Engineer: The target is arsenate reductase from Anaeromyxobacter: MSGEYVLWFDPRCSASRRALSLLRERGVEPALRRPLEEPPSADELAALLRALGLPARAVARRDEDEYQVLRLSDRTPEAELVEALAAHPRMLERPILVAGARAVLARPPERVLELLGPP

The starting nanobody, numbered sequentially along its chain, is: QVQLQESGGGLVEAGGSLRLSCLGSGLGVSNWAMGWFRQAPGKEREFVASILSSGSFTNYADSVKGRFTISRDNAKNTVYLQMSSLKPEDTAVYYCAGASGGRPMVWGQGTQVTVSS

Co-folded model of the target and the binder:
Amino acid sequence: MSGEYVLWFDPRCSASRRALSLLRERGVEPALRRPLEEPPSADELAALLRALGLPARAVARRDEDEYQVLRLSDRTPEAELVEALAAHPRMLERPILVAGARAVLARPPERVLELLGPP
Amino acid sequence: QVQLQESGGGLVEAGGSLRLSCLGSGLGVSNWAMGWFRQAPGKEREFVASILSSGSFTNYADSVKGRFTISRDNAKNTVYLQMSSLKPEDTAVYYCAGASGGRPMVWGQGTQVTVSS
């Protein structure tokens, strides 16, 4: 079960901790990916966005100081925002649950249940 | 801890050039998002330019595109702003700023740039 799931996770984030707890309550132990400690490449982040079905702006944390310093906005080209999020992963929203080619932004954390099969 | 110190400001005639430097001391700024901002008398501080930690992308205010270039030398913990074709409206105190996850945003003390007509 755990080999099929990767949770992009920040232990200091309450939503990340809640998402992990929900997975464990269902008997799922995901592999943990910590983007703040192991930043993604731009290519890896692009693949994650395809699995999410979302543009980079949907997973960008706009209240981070890096967002402000870089003057990022809704008009920032997709490729530039992908590179910025990869270079400054604190701007990347978490948690994200990945299951193969599918992923979900777990905001709220209960969205991780969308990728699980029936109990 | 990081502290930022700008230098290179001064008086220059319209059409002239200046190069500003921003030195990051302490832990250094090689993995920081960095930017230049400016504040003219009686106006709010405004964005000028920014650069990713890697240097791979830059962003510019429309008013300075084509005239200003931001760059960085991470080995020297320094960010630069090359200003060309200067205009009187570029007169301001120029500030360097930086951000990295888990630390407060840091501002330098500023350097005065004055462009005479």

Analyst: Every structure and every change in binding here is a prediction, not a measurement.

Engineer: The first edit is S100L in the binder's CDR3, where the serine only grazes target E66. Is this design predicted to bind less well than the starting one?

Analyst: No, about as well. The leucine brushes target E66 and H88 without settling against either, so its extra hydrophobic surface probably goes unused. The starting design remains the incumbent.

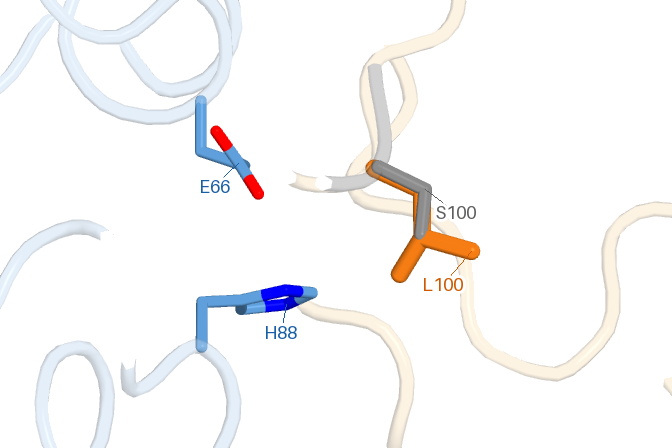
S100L near target E66 and H88, with the old side chain gray, the new one orange and target residues blue. In every panel, a dashed line is a polar contact in that particular model; a bond that most other predictions lack is treated as absent in the text.

Engineer: In CDR2, binder S56 hydrogen-bonds to target E83. Does S56K give better predicted affinity than the incumbent has?

Analyst: Yes, better predicted affinity. The lysine forms a salt bridge with E83, and a positive charge likely suits this acidic helix residue more than a neutral hydroxyl does. S56K carries forward.

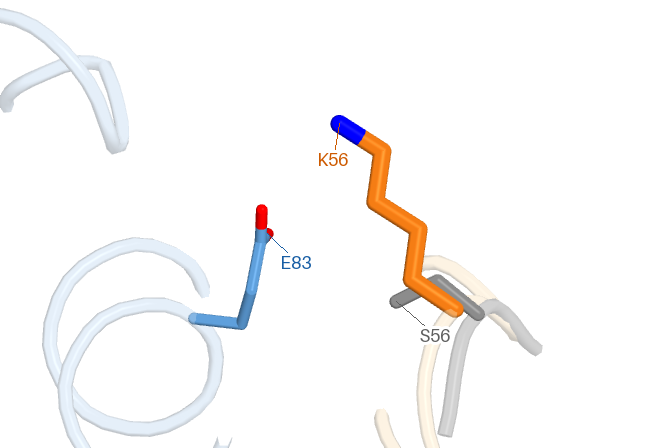
S56K beside target E83.

Engineer: The next design combines L52K, S53F, A99G and G102A. In CDR2, L52 rests on target L70, E83 and A84, and the S53 backbone hydrogen-bonds to target H88. In CDR3, A99 lies against target D65, E66 and V69, while G102 skims target R90. Is this a poorer binder in the predictions?

Analyst: Yes, far poorer, and all four edits are dropped. The nanobody cannot be placed reliably on the target, so there are no new contacts to interpret. Putting a charge against target L70 or removing the methyl of binder A99 could be costly, but no single edit can be blamed.

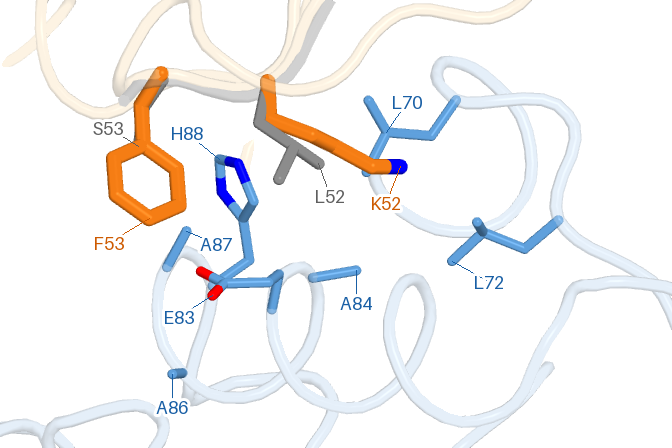
L52K and S53F, laid onto the earlier design's pose, near target L70, E83, A84 and H88.

Engineer: L52I changes only that leucine, which sits on target L70, E83 and A84. Is the variant expected to bind less well than the incumbent?

Analyst: No, it is expected to bind better, and L52I is kept. Isoleucine holds those contacts and also reaches target A87 and H88. Nearby, binder K56 now packs against target E83, and binder F57 against target L72. The two isomers are similarly hydrophobic, so the gain probably comes from shape, with isoleucine branching closer to the backbone.

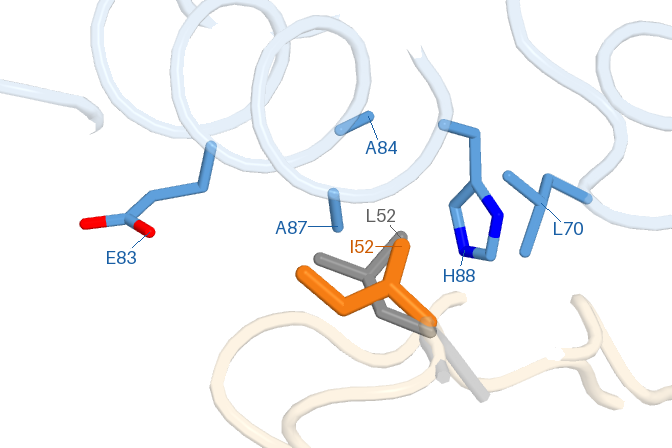
L52I among target L70, E83, A84, A87 and H88.

Engineer: A33 in CDR1 nestles against target E66, L70 and H88. Does A33S improve the computed affinity?

Analyst: No, computed affinity is much poorer, so alanine stays. Serine touches the same residues, and binder K56 stops packing on target E83, which hardly explains so large a drop. The hydroxyl may be buried without a hydrogen-bond partner to replace the water it loses.

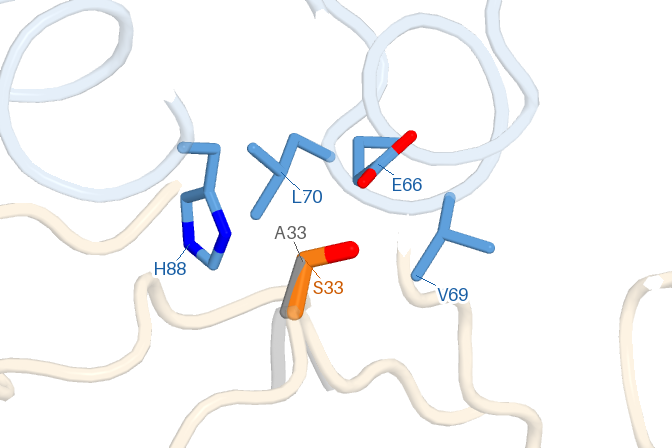
A33S with target E66, V69, L70 and H88.

Engineer: Binder I52 contacts target L70, E83, A84, A87 and H88. Is the I52N design predicted to be a poorer binder than the incumbent?

Analyst: Yes, a far poorer one. Asparagine trades that packing for a hydrogen bond to E83. Binder A33 also loses target E66, and binder S53 loses its bond to target H88. New contacts from binder F57 and N59 do not compensate, which suggests that this spot needs nonpolar contact. I52 stays.

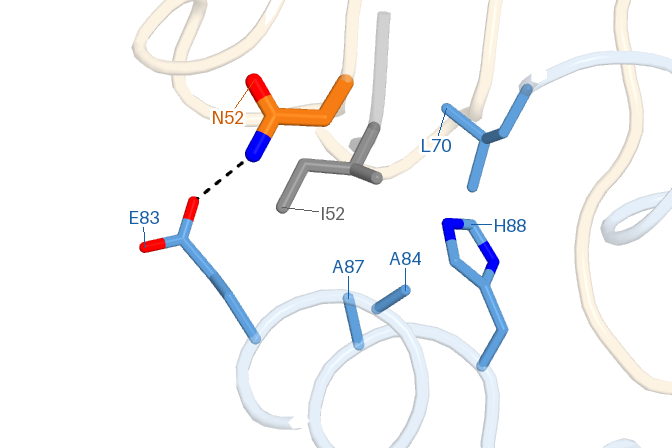
I52N amid target L70, E83, A84, A87 and H88.

Engineer: Its CDR2 neighbor I51 has only glancing contact with target L70. Does I51F weaken the modelled binding?

Analyst: Yes, modelled binding is weaker, and the edit is set aside. The phenylalanine is still marginal to L70, while binder F57 leaves target L72 and meets target E83. The larger ring may disturb how CDR2 sits without adding useful contact of its own.

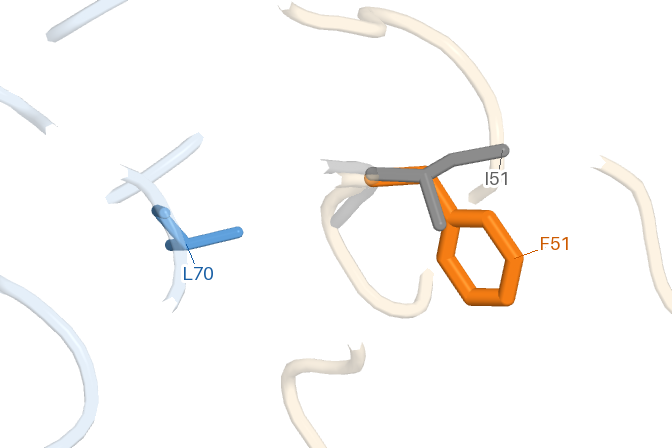
I51F near target L70.

Engineer: F57 itself, also in CDR2, lies on target L72 and E80. Does F57V give better predicted affinity?

Analyst: Yes, it does, and this design becomes the incumbent. Valine packs against target E80 and E83, while binder K56 gives up its packing on E83. A compact branched side chain may fit this helix surface more comfortably than a ring, though the contacts alone do not settle why.

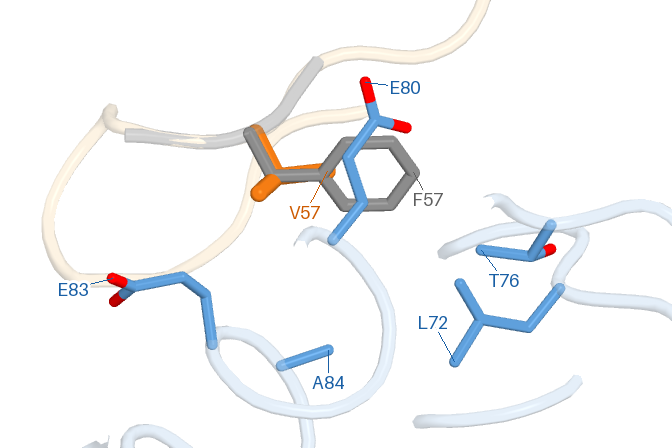
F57V with target L72, T76, E80, E83 and A84.

Engineer: In CDR3, G98 just reaches target V69. Is the G98L design expected to be a poorer binder?

Analyst: Yes, a poorer one, so glycine stays. Leucine gains no real hold on V69, and backbone hydrogen bonds disappear between binder G101 and target E66 and between binder M105 and target D65. Glycine's small size or flexibility probably helps the loop line up with those acidic residues.

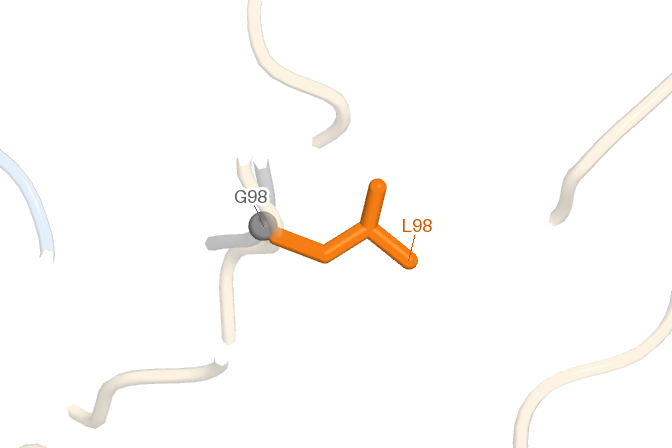
G98L, with no target residue close enough to be drawn.

Engineer: R103E reverses a charge in CDR3, where the arginine lightly touches target D65. Is it predicted to bind less well than the incumbent?

Analyst: No, just about as well, and the incumbent stands. The glutamate is equally peripheral to D65. Like charges repel, but this side chain is probably too exposed to water for its sign to matter much.

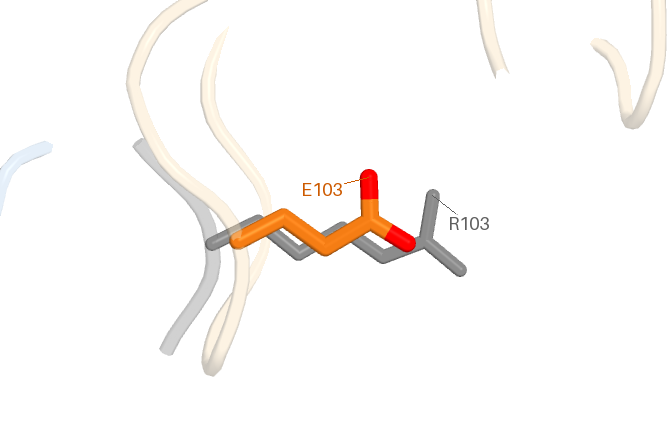
R103E, with no target residue within drawing distance.

Engineer: Now S54N, S100F, R103E and M105A come together. S54 in CDR2 has no consistent target contact, binder S100 grazes target E66, and binder R103 grazes target D65. M105 in CDR3 packs against target D65 and V69, and its backbone hydrogen-bonds to D65. Does the set improve computed affinity?

Analyst: Yes, computed affinity is better, and all four edits carry forward. N54, F100 and E103 only skim target A87, E66 and D65, respectively. A105 keeps the bond and packing with D65 but lets go of V69. Binder A33 also loses target H88, and binder G101 its bond to E66. These contacts do not explain the gain. R103E alone is about neutral, and the other edits are not isolated.

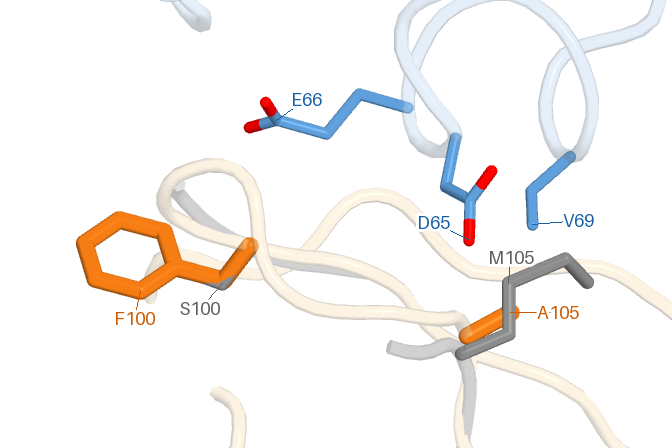
M105A and S100F near target D65, E66 and V69.

Engineer: The binder's new N54 sits at the fringe of target A87. Does the N54Y design bind less well in the predictions?

Analyst: Yes, less well, so N54 stays. The tyrosine packs against A87, as does binder I52, and binder A33 regains target H88. That leaves the loss unexplained, and shows that more contact need not mean better predicted binding.

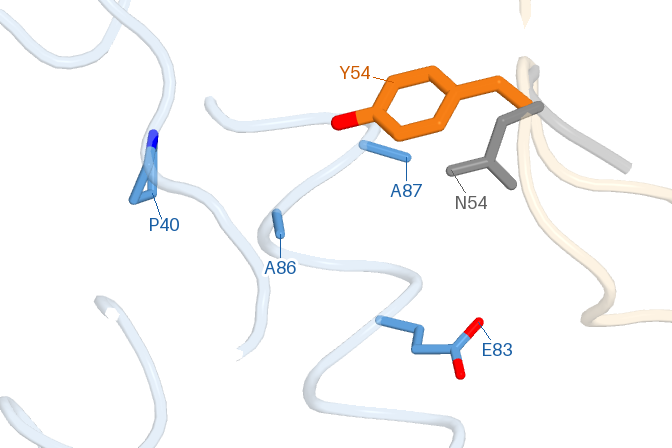
N54Y with target P40, E83, A86 and A87.

Engineer: G101 in CDR3 now only brushes target E66 and R90. Does G101D give better expected affinity than the incumbent has?

Analyst: No, expected affinity is about equal, and the edit is not kept. The backbone bond to E66 returns, along with binder A33's contact with target H88. The cost of bringing a carboxylate near E66 may offset those gains.

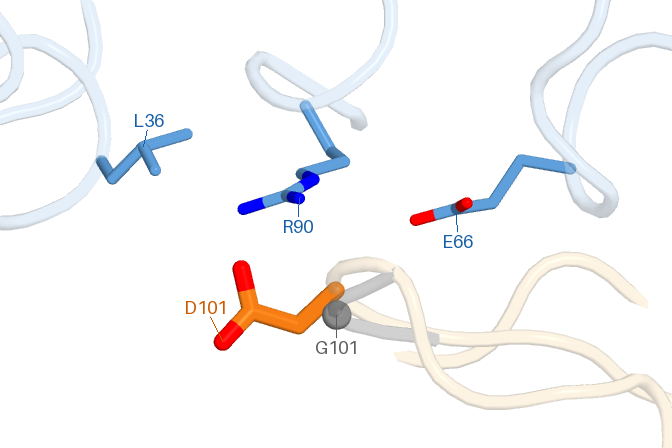
G101D near target L36, E66 and R90.

Engineer: Another design combines G35S, S50L, V57T and G101R. G35 in CDR1 grazes target V69. S50 in CDR2 packs against target L70 and hydrogen-bonds to its backbone. Binder V57 rests on target E80 and E83, and binder G101 skims target E66 and R90. Is this predicted to be a poorer binder?

Analyst: Yes, far poorer, and none of it is kept. The nanobody shifts on the target. S35 bonds to the backbone of target V69, and R101 bonds to that of target A86 while lying against A87. But L50 lacks the serine's hydrogen bond, T57 has no stable contact, and binder A33 and I52 both come off L70. Losing the grip around L70 is a plausible cause, though it cannot be assigned to one edit.

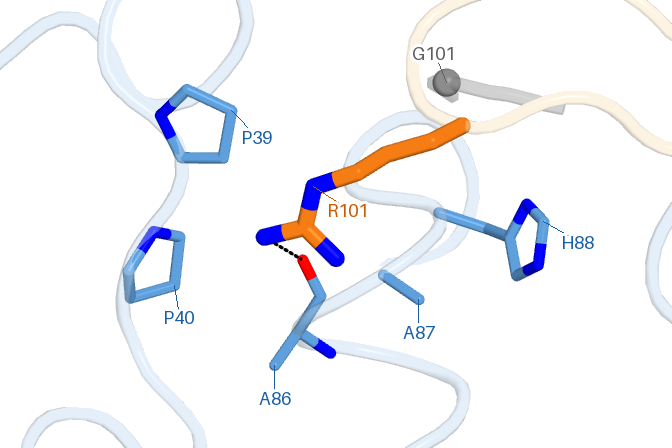
G101R, with the old binder laid onto the new pose, near target P39, P40, A86, A87 and H88.

Engineer: In the incumbent, I52 lies against target L70, E83, A84 and H88. Does I52Y make it a poorer binder in the predictions?

Analyst: Yes, a much poorer one, with no trustworthy placement on the target. Tyrosine is probably too bulky for a space that accepts leucine and isoleucine. Together with the asparagine result, this suggests that both size and nonpolar character matter. I52 stays.

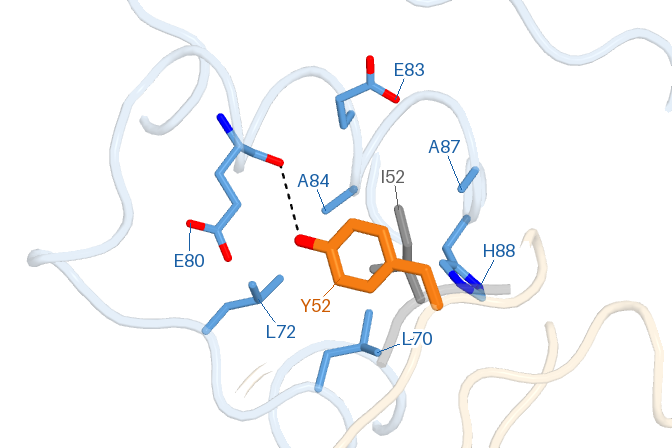
I52Y with target L70, L72, E80, E83, A84, A87 and H88.

Engineer: T58 in CDR2 makes faint contact with target E80. Is the T58R design expected to bind less well?

Analyst: No, about as well, so the incumbent is unchanged. The arginine finds no lasting partner on the target. An acidic residue nearby seems to offer little unless the side chain is positioned to pair with it.

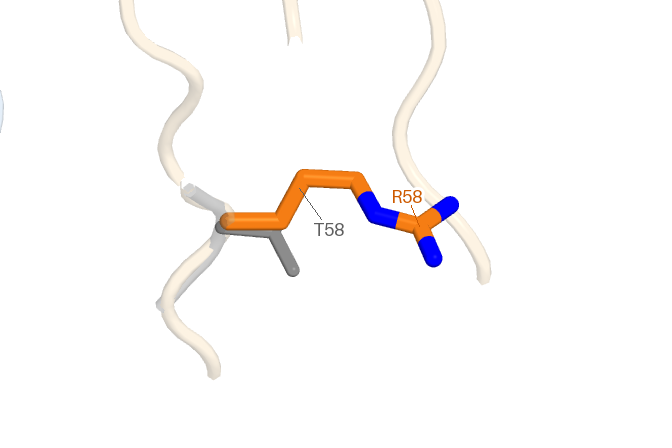
T58R, with no target residue near enough to appear.

Engineer: Which design is best overall?

Analyst: The one carrying L52I, S54N, S56K, F57V, S100F, R103E and M105A. It is predicted to bind far better than the start, with a confidently modelled interface. Its sequence is: QVQLQESGGGLVEAGGSLRLSCLGSGLGVSNWAMGWFRQAPGKEREFVASIISNGKVTNYADSVKGRFTISRDNAKNTVYLQMSSLKPEDTAVYYCAGAFGGEPAVWGQGTQVTVSS

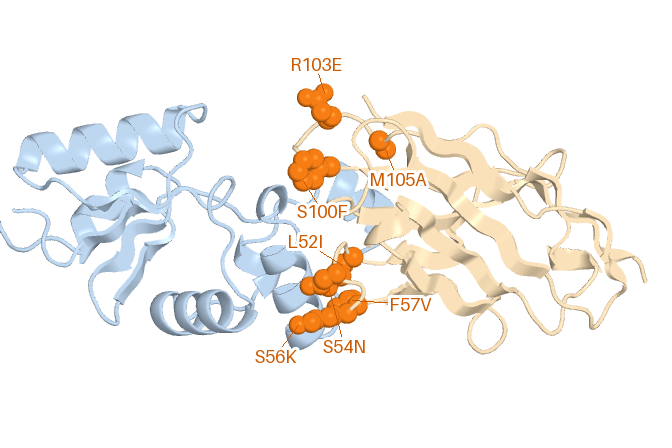
The whole final complex, with the target pale blue, the binder pale orange and the side chains that differ from the start as orange spheres.

Engineer: What does this target want from a binder?

Analyst: The predictions favor a close fit around target L70 and the helix bearing E80, E83 and A84. On the binder, that means a medium aliphatic residue at 52, with isoleucine the best tried, alanine at 33, and valine over phenylalanine at 57. They also favor lysine at 56 near target E83, although its salt bridge is not among the final design's main contacts.

Backbone hydrogen bonds support that packing. Binder S50 bonds to the backbone of target L70, and binder N59 to that of L70 and R71, while the backbones of binder S53 and A105 bond to target H88 and D65. Binder A99 covers target D65 and E66, and framework F37 and F47 rest on target V69 and R71.

The predictions disfavor a polar residue at binder 33 or 52, an aromatic ring at 51, 52 or 54, and bulk in place of G98. Single edits at the binder's peripheral positions 58, 100, 101 and 103 leave predicted binding about the same.